An antibody Fv against Mth938-like domain-containing protein

The starting design is an antibody Fv that rests both chains on Mth938-like domain-containing protein. All structures and binding effects described here are predictions, with no measurements behind them.

Target: MRIESYEFGRIVIDGREYRNDVIIFEDHVKGDWWRREGHRLQIEDLDEIVEKKPELLIVGTGYSGLMVVPKNVEDYLNSLGIELKAMDTRKAVDLYNKVSGEKRVIAALHLTC

Starting design: VH: QVQLVQSGAEVKKPGSSVKVSCKASGYTFNNYYIHWVRQAPGQGLEWMGEIDAEYDLTDYNQRFKGRVTITADESTSTAYMELSSLRSEDTAVYYCARAKNINHYLFDIWGQGTLVTVSS VL: DIVMTQTPLSLSVTPGQPASISCRSSQSLLSDYVNKGVHWYLQKPGQSPQLLIYEVSNRFSGVPDRFSGSGSGTDFTLKISRVEAEDVGVYYCMQVFDDPPTFGQGTKLEIK

The two are predicted to dock like this:
Amino acid sequence: MRIESYEFGRIVIDGREYRNDVIIFEDHVKGDWWRREGHRLQIEDLDEIVEKKPELLIVGTGYSGLMVVPKNVEDYLNSLGIELKAMDTRKAVDLYNKVSGEKRVIAALHLTC
Amino acid sequence: QVQLVQSGAEVKKPGSSVKVSCKASGYTFNNYYIHWVRQAPGQGLEWMGEIDAEYDLTDYNQRFKGRVTITADESTSTAYMELSSLRSEDTAVYYCARAKNINHYLFDIWGQGTLVTVSS
Amino acid sequence: DIVMTQTPLSLSVTPGQPASISCRSSQSLLSDYVNKGVHWYLQKPGQSPQLLIYEVSNRFSGVPDRFSGSGSGTDFTLKISRVEAEDVGVYYCMQVFDDPPTFGQGTKLEIK
Repeated sequence: MRIESYEFGRIVIDGREYRNDVIIFEDHVKGDWWRREGHRLQIEDLDEIVEKKPELLIVGTGYSGLMVVPKNVEDYLNSLGIELKAMDTRKAVDLYNKVSGEKRVIAALHLTC
Repeated sequence: QVQLVQSGAEVKKPGSSVKVSCKASGYTFNNYYIHWVRQAPGQGLEWMGEIDAEYDLTDYNQRFKGRVTITADESTSTAYMELSSLRSEDTAVYYCARAKNINHYLFDIWGQGTLVTVSS
Repeated sequence: DIVMTQTPLSLSVTPGQPASISCRSSQSLLSDYVNKGVHWYLQKPGQSPQLLIYEVSNRFSGVPDRFSGSGSGTDFTLKISRVEAEDVGVYYCMQVFDDPPTFGQGTKLEIK
């Protein structure tokens, strides 16, 4: 998977446009990633990701990086051997494209604020 | 005893380059960004750029892009900032600072600073 | 770049008196009601900066409760309820809302 472009509220992945938050799995994109709280990541939001047991989860925290990734989420992922990198979505896109061919990576991307 | 220890003061001529080191200890180096911030004499703070050492991912303040290069060596837990084509207005104290992966502009530990003086 | 304007630039306070430092951004730092785009640092004489307040209003570990932060949008405030001699230094606000992050020009706090 390769992210071809990202801007506020819009991402193009392998030639397909998405306007809602996404999860990029190794073999497909989930185009309507919904969270119980839109600006706060919770353990309950991660079930599908954790089941895949990636080496690295990249979390894009929004165009301005304002989605909260709480410490209990970080601790939970670390306890399962999943490395977490969280940054604003513009930087998350760059990291994903750099490492997705080298590691088992999932990206969960908030596209707006 | 989390700390960042920087290389010593330098005196440089205009047109040359300087490379400042920042050695981390007391924590897991790859879980933190290293940032560089400078302070000209009698002036405020200016962010220069950052590195994620684990993935060699950098970002630079556009004001310095083309003159600043930030690198890191995971094996020695050391980050470096190189500033080229030095001018007298680059005379400043240069700080490194760390930030956690999940709060990448939250600078909780700073190095002691490195004075770089540019004079002819 | 977002410009952060601090007022006053210099402040002289009798020990035990309150102090207030204002920081104004050139554009709103509020997006979708999320208000976390400002940190505050203190640089004591001869020292590196140290974190005081993060995400507008949260005290960093070890920071005395006489320090508080508030604000939203374009206007942010650091307050010291009772200034002590150890509070001397230069206070900086920093916006982390948009790249590049930028600092205010600093407010020098002195004891009268």

Residues are numbered sequentially along each chain. Heavy-chain Asp52 and Glu54 form salt bridges with target Lys85, as heavy-chain Glu50 and Asp59 do with target Lys91. Heavy-chain Tyr55 lies against target Leu56, Leu95 and Val99, while the light chain covers target Ser64, Leu66, Val68 and Cys113. Each round edits the reference, the best design so far, and is judged against it.

1. Due to the edit of light-chain lysine 36 to arginine, the predicted interaction is reinforced. Both side chains touch target Val68, but arginine adds a hydrogen bond to the backbone of target Leu66, probably through its longer reach and extra donors. The edit enters the reference.

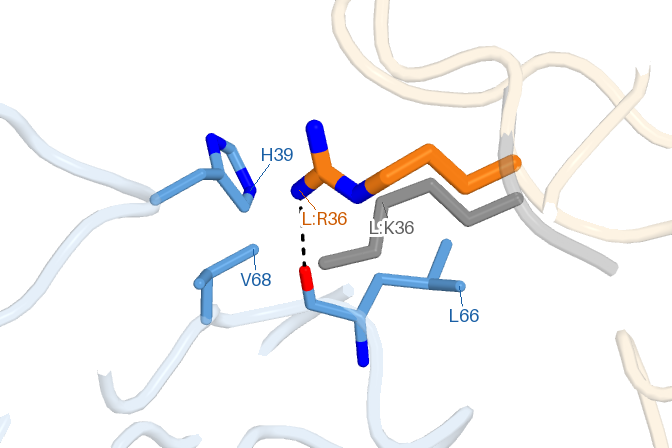
Light-chain lysine 36 (gray) to arginine (orange), with target His39, Leu66 and Val68 in blue. In every panel, a dashed line is a polar contact in that particular model; a bond that most other predictions lack is treated as absent in the text.

2. Change heavy-chain tyrosine 105 to glycine and what you get is a steep decline in modelled binding. The hydrogen bond to target Lys91 disappears, as does the one made by light-chain Arg36. This distant effect suggests that the ring also supports neighboring loops. The reference keeps tyrosine.

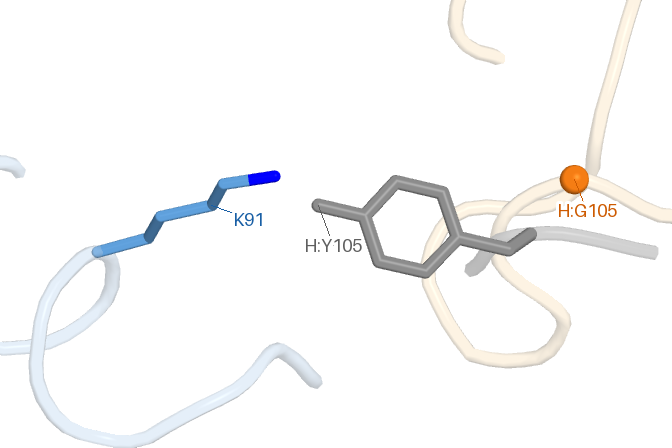
Heavy-chain tyrosine 105 to glycine, with target Lys91.

3. In the heavy-chain aspartate 56 to glycine variant, predicted affinity is roughly maintained. Backbone hydrogen bonds from heavy-chain positions 55 and 56 to target Lys98 lapse, but heavy-chain Leu57 settles against target Asp94 and Lys98, perhaps compensating. The reference is unchanged.

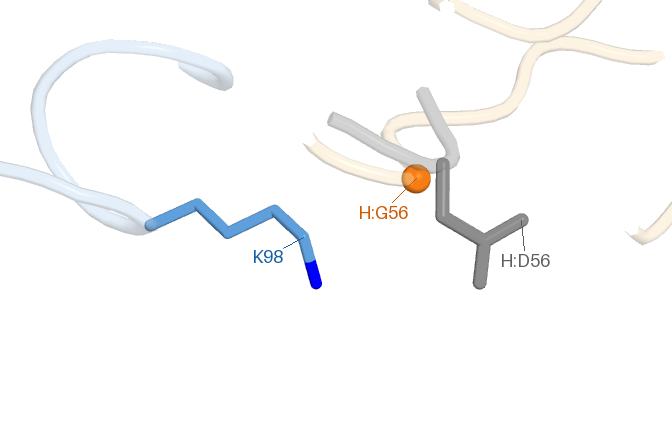
Heavy-chain aspartate 56 to glycine, with target Lys98.

4. With heavy-chain isoleucine 102 to tyrosine, heavy-chain histidine 104 to methionine and light-chain aspartate 99 to asparagine, the computed interaction is undermined. The tyrosine meets target Ala86 and Met87 instead of Val69 and Glu74. The other edits give up a hydrogen bond to target Lys91 and a salt bridge to target Arg90. These polar losses may matter, though no edit is isolated. None is kept.

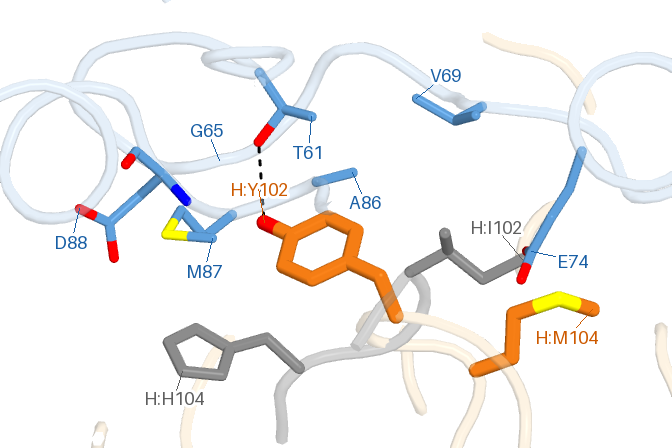
Heavy-chain isoleucine 102 to tyrosine and histidine 104 to methionine, with target residues including Val69, Glu74, Ala86 and Met87.

5. Introduce heavy-chain aspartate 59 to arginine, heavy-chain asparagine 101 to tyrosine and light-chain valine 34 to leucine, and expected binding falls sharply. Arginine trades a salt bridge with target Lys91 for one with Asp94, bringing positive charge near target Arg90. The other two positions keep their partners, but heavy-chain Asp52 loses its bridge to target Lys85. Disturbed charge pairing may contribute, and the set is dropped.

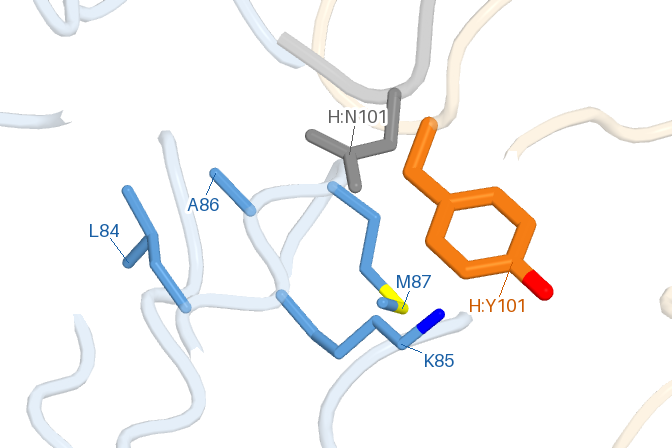
Heavy-chain asparagine 101 to tyrosine, with target Leu84, Lys85, Ala86 and Met87.

6. In the variant combining light-chain aspartate 32 to serine, valine 96 to isoleucine and aspartate 99 to tyrosine, predicted affinity increases. Serine largely withdraws from target His39 and Cys113, while isoleucine reaches the hydrophobic target Leu66. Tyrosine rests on target Arg90, replacing a salt bridge but removing a negative charge near target Asp88. This round cannot apportion the gain, and all three edits join the reference.

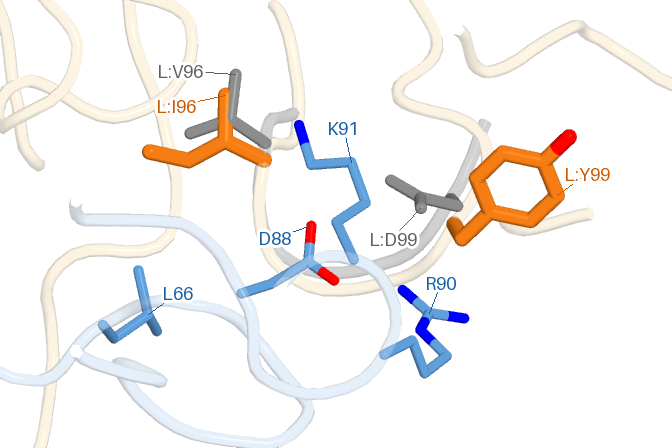
Light-chain aspartate 99 to tyrosine and valine 96 to isoleucine, with target Leu66, Asp88, Arg90 and Lys91.

7. Due to heavy-chain asparagine 30 to glutamate, heavy-chain glutamate 54 to asparagine and light-chain serine 31 to isoleucine together, the modelled interaction is severely undermined. Heavy-chain position 54 exchanges its salt bridge with target Lys85 for a hydrogen bond to target Glu83, while the other two keep their contacts. Heavy-chain Lys100 also parts from target Glu74. The lost ion pairs are a plausible cause, and the reference stands.

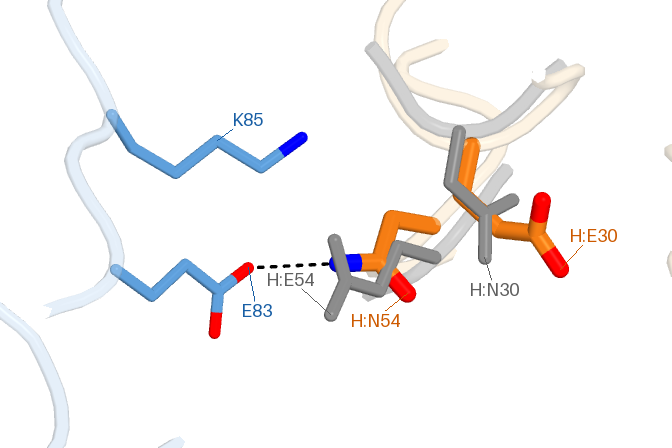
Heavy-chain glutamate 54 to asparagine and asparagine 30 to glutamate, with target Glu83 and Lys85.

8. Combine heavy-chain tyrosine 55 to glutamate with light-chain serine 31 to tyrosine and valine 34 to threonine, and what you get is a large decline in predicted binding. The Fv cannot be placed reliably, so its new contacts are unknown. A carboxylate probably suits the hydrophobic surroundings of heavy-chain Tyr55 poorly, although the light-chain edits may contribute. All are discarded.

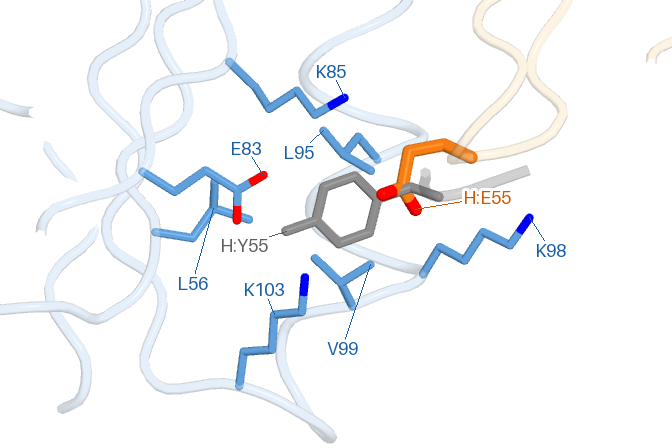
Heavy-chain tyrosine 55 to glutamate, with target residues including Leu56, Glu83, Leu95 and Val99.

9. When light-chain tyrosine 99 returns to aspartate, computed affinity is about the same. The salt bridge to target Arg90 comes back, along with the like charge near target Asp88 and polar heavy-chain contacts to target Lys91. The gain in round 6 therefore probably comes from light-chain Ser32, Ile96 or both. The reference retains tyrosine.

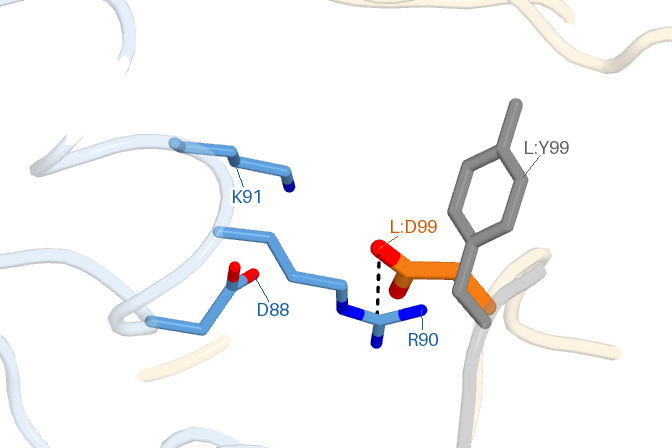
Light-chain tyrosine 99 to aspartate, with target Asp88, Arg90 and Lys91.

10. Due to the edit of heavy-chain asparagine 101 to isoleucine, the predicted interaction is greatly weakened. Asparagine hydrogen-bonds to the backbone of target Ala86, whereas the variant has no dependable binding arrangement. A branched, nonpolar side chain seems a poor substitute for the compact amide, which stays.

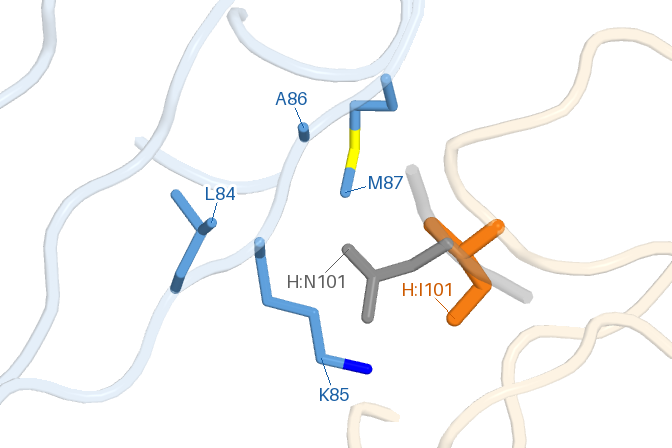
Heavy-chain asparagine 101 to isoleucine, with target Leu84, Lys85, Ala86 and Met87.

11. Change heavy-chain glutamate 54 to tyrosine and modelled binding drops steeply. The ring only grazes target Glu83 and Lys103, the salt bridge to target Lys85 is gone, and heavy-chain Tyr55 loses some packing. Taken with round 7, this suggests that the bridge outweighs any repulsion from target Glu83. Glutamate remains.

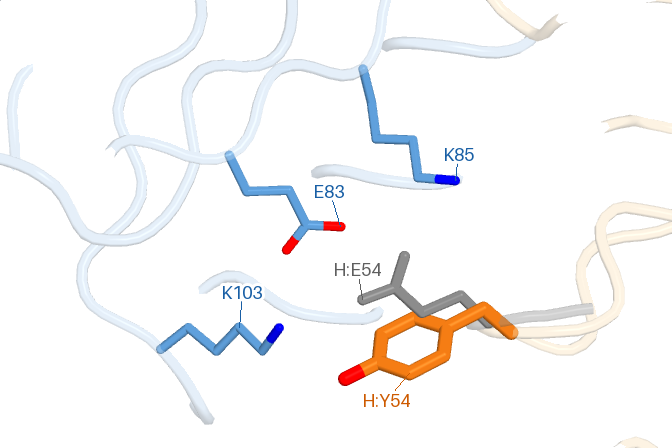
Heavy-chain glutamate 54 to tyrosine, with target Glu83, Lys85 and Lys103.

12. In the variant with heavy-chain tyrosine 55 to phenylalanine, light-chain arginine 36 to lysine and light-chain phenylalanine 97 to tyrosine, expected affinity decreases greatly. Lacking a hydroxyl, heavy-chain Phe55 keeps most of its packing but loses hydrogen bonds to target Glu83 and Lys103. Lysine gives up the bond gained in round 1, while light-chain Tyr97 preserves its position's contacts. The missing hydrogen bonds probably share the blame, and the reference holds.

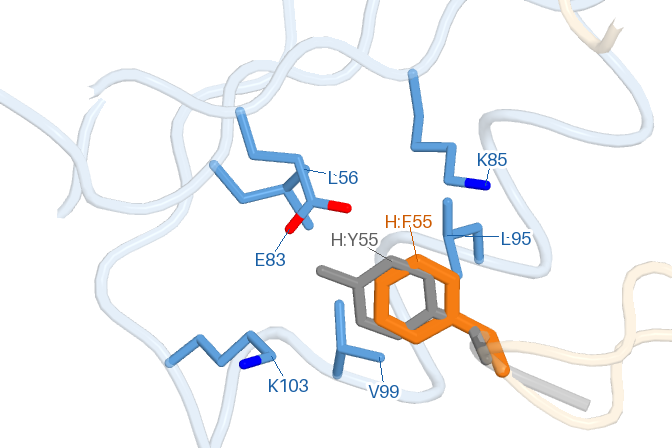
Heavy-chain tyrosine 55 to phenylalanine, with target residues including Leu56, Glu83, Leu95 and Lys103.

13. With heavy-chain aspartate 52 to glutamine, aspartate 59 to glutamine and asparagine 101 to phenylalanine, the computed interaction is severely undermined. No trustworthy placement emerges. The edits remove a charge paired with target Lys85 and the amide bonded to target Ala86, and either loss could matter. None is carried forward.

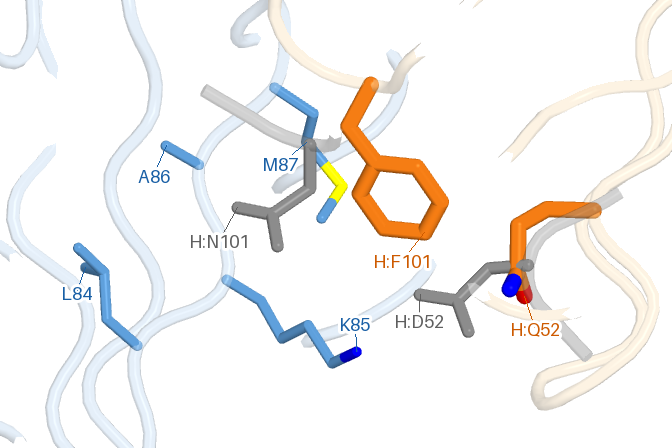
Heavy-chain asparagine 101 to phenylalanine and aspartate 52 to glutamine, with target Leu84, Lys85, Ala86 and Met87.

14. Introduce heavy-chain tyrosine 55 to valine and what you get is a large loss of predicted binding. The structure of the complex becomes uncertain. Valine is hydrophobic, but presumably too short to span target Leu56, Leu95 and Val99, and it cannot replace the hydroxyl's bonds. The reference keeps tyrosine.

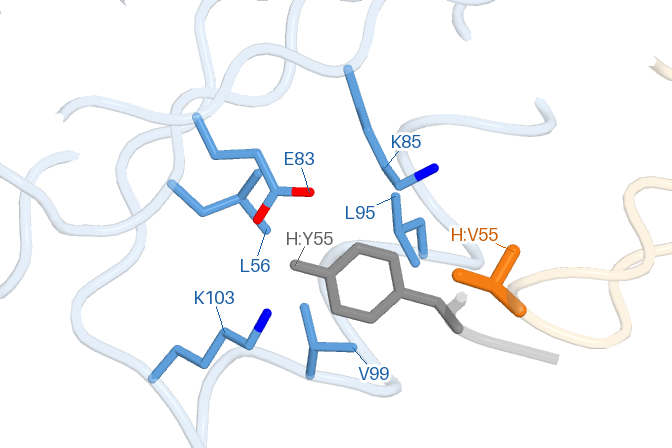
Heavy-chain tyrosine 55 to valine, with target residues including Leu56, Leu95 and Val99.

15. The light-chain phenylalanine 97 to isoleucine variant's modelled affinity decreases. Both residues touch target Ser64 and Leu66 and keep a backbone hydrogen bond to the serine, so local contacts do not explain the result. Heavy-chain Tyr33 and Asn101 lose their bonds to target Ala86, hinting at a wider shift. The edit is dropped.

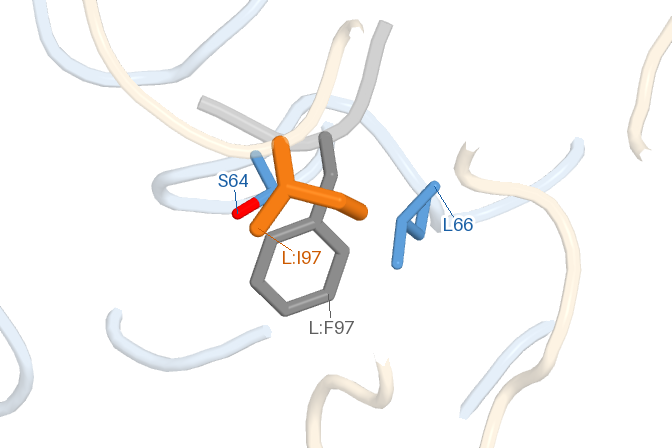
Light-chain phenylalanine 97 to isoleucine, with target Ser64 and Leu66.

16. Due to the edit of heavy-chain aspartate 52 to tryptophan, the predicted interaction is weakened. The indole lies against target Lys85, Met87 and Leu95, but the salt bridge is lost, as is the hydrogen bond from heavy-chain Tyr55 to target Glu83. Added packing apparently does not repay these losses, and aspartate stays.

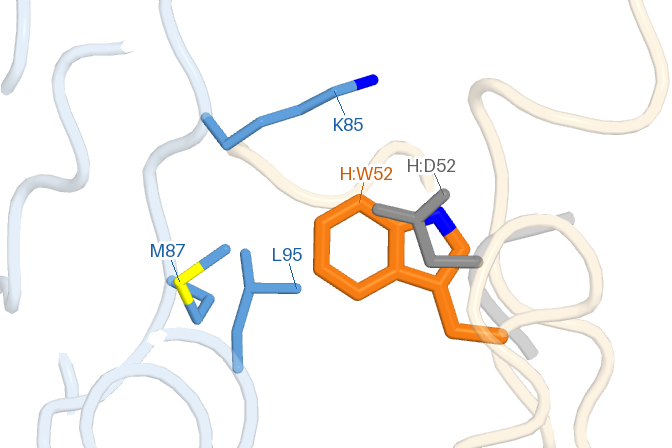
Heavy-chain aspartate 52 to tryptophan, with target Lys85, Met87 and Leu95.

The best design is the reference from round 6, carrying light-chain Ser32, Arg36, Ile96 and Tyr99 with an unchanged heavy chain. It is predicted to bind far better than the start, and its interface is modelled with confidence.

Final design: VH: QVQLVQSGAEVKKPGSSVKVSCKASGYTFNNYYIHWVRQAPGQGLEWMGEIDAEYDLTDYNQRFKGRVTITADESTSTAYMELSSLRSEDTAVYYCARAKNINHYLFDIWGQGTLVTVSS VL: DIVMTQTPLSLSVTPGQPASISCRSSQSLLSSYVNRGVHWYLQKPGQSPQLLIYEVSNRFSGVPDRFSGSGSGTDFTLKISRVEAEDVGVYYCMQIFDYPPTFGQGTKLEIK

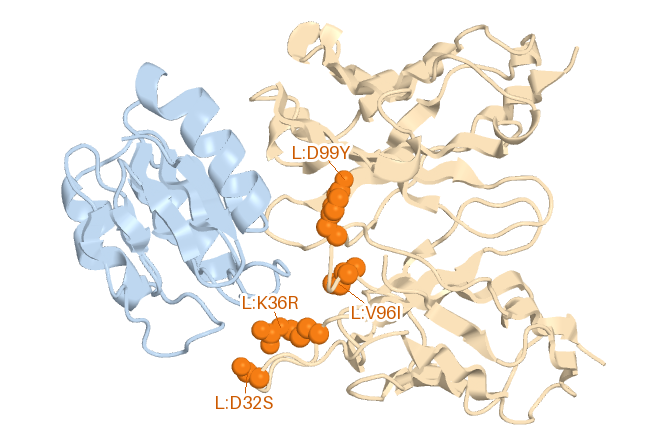
The final complex, with the target pale blue, the binder pale orange and side chains that differ from the start as orange spheres.

On the heavy chain, the predictions favor acids at 52 and 54 to pair with target Lys85, and tyrosine at 55 to combine hydrophobic packing with hydrogen bonds. They also favor a compact amide at 101 for the backbone of target Ala86, and tyrosine over glycine at 105. On the light chain, they favor arginine at 36 and phenylalanine at 97 around target Leu66, with Ser32 and Ile96 supported only as a pair, while position 99 accepts tyrosine or aspartate. They argue against trading the salt bridges to target Lys85 for aromatic bulk, shrinking these interface rings, or making heavy-chain position 101 nonpolar.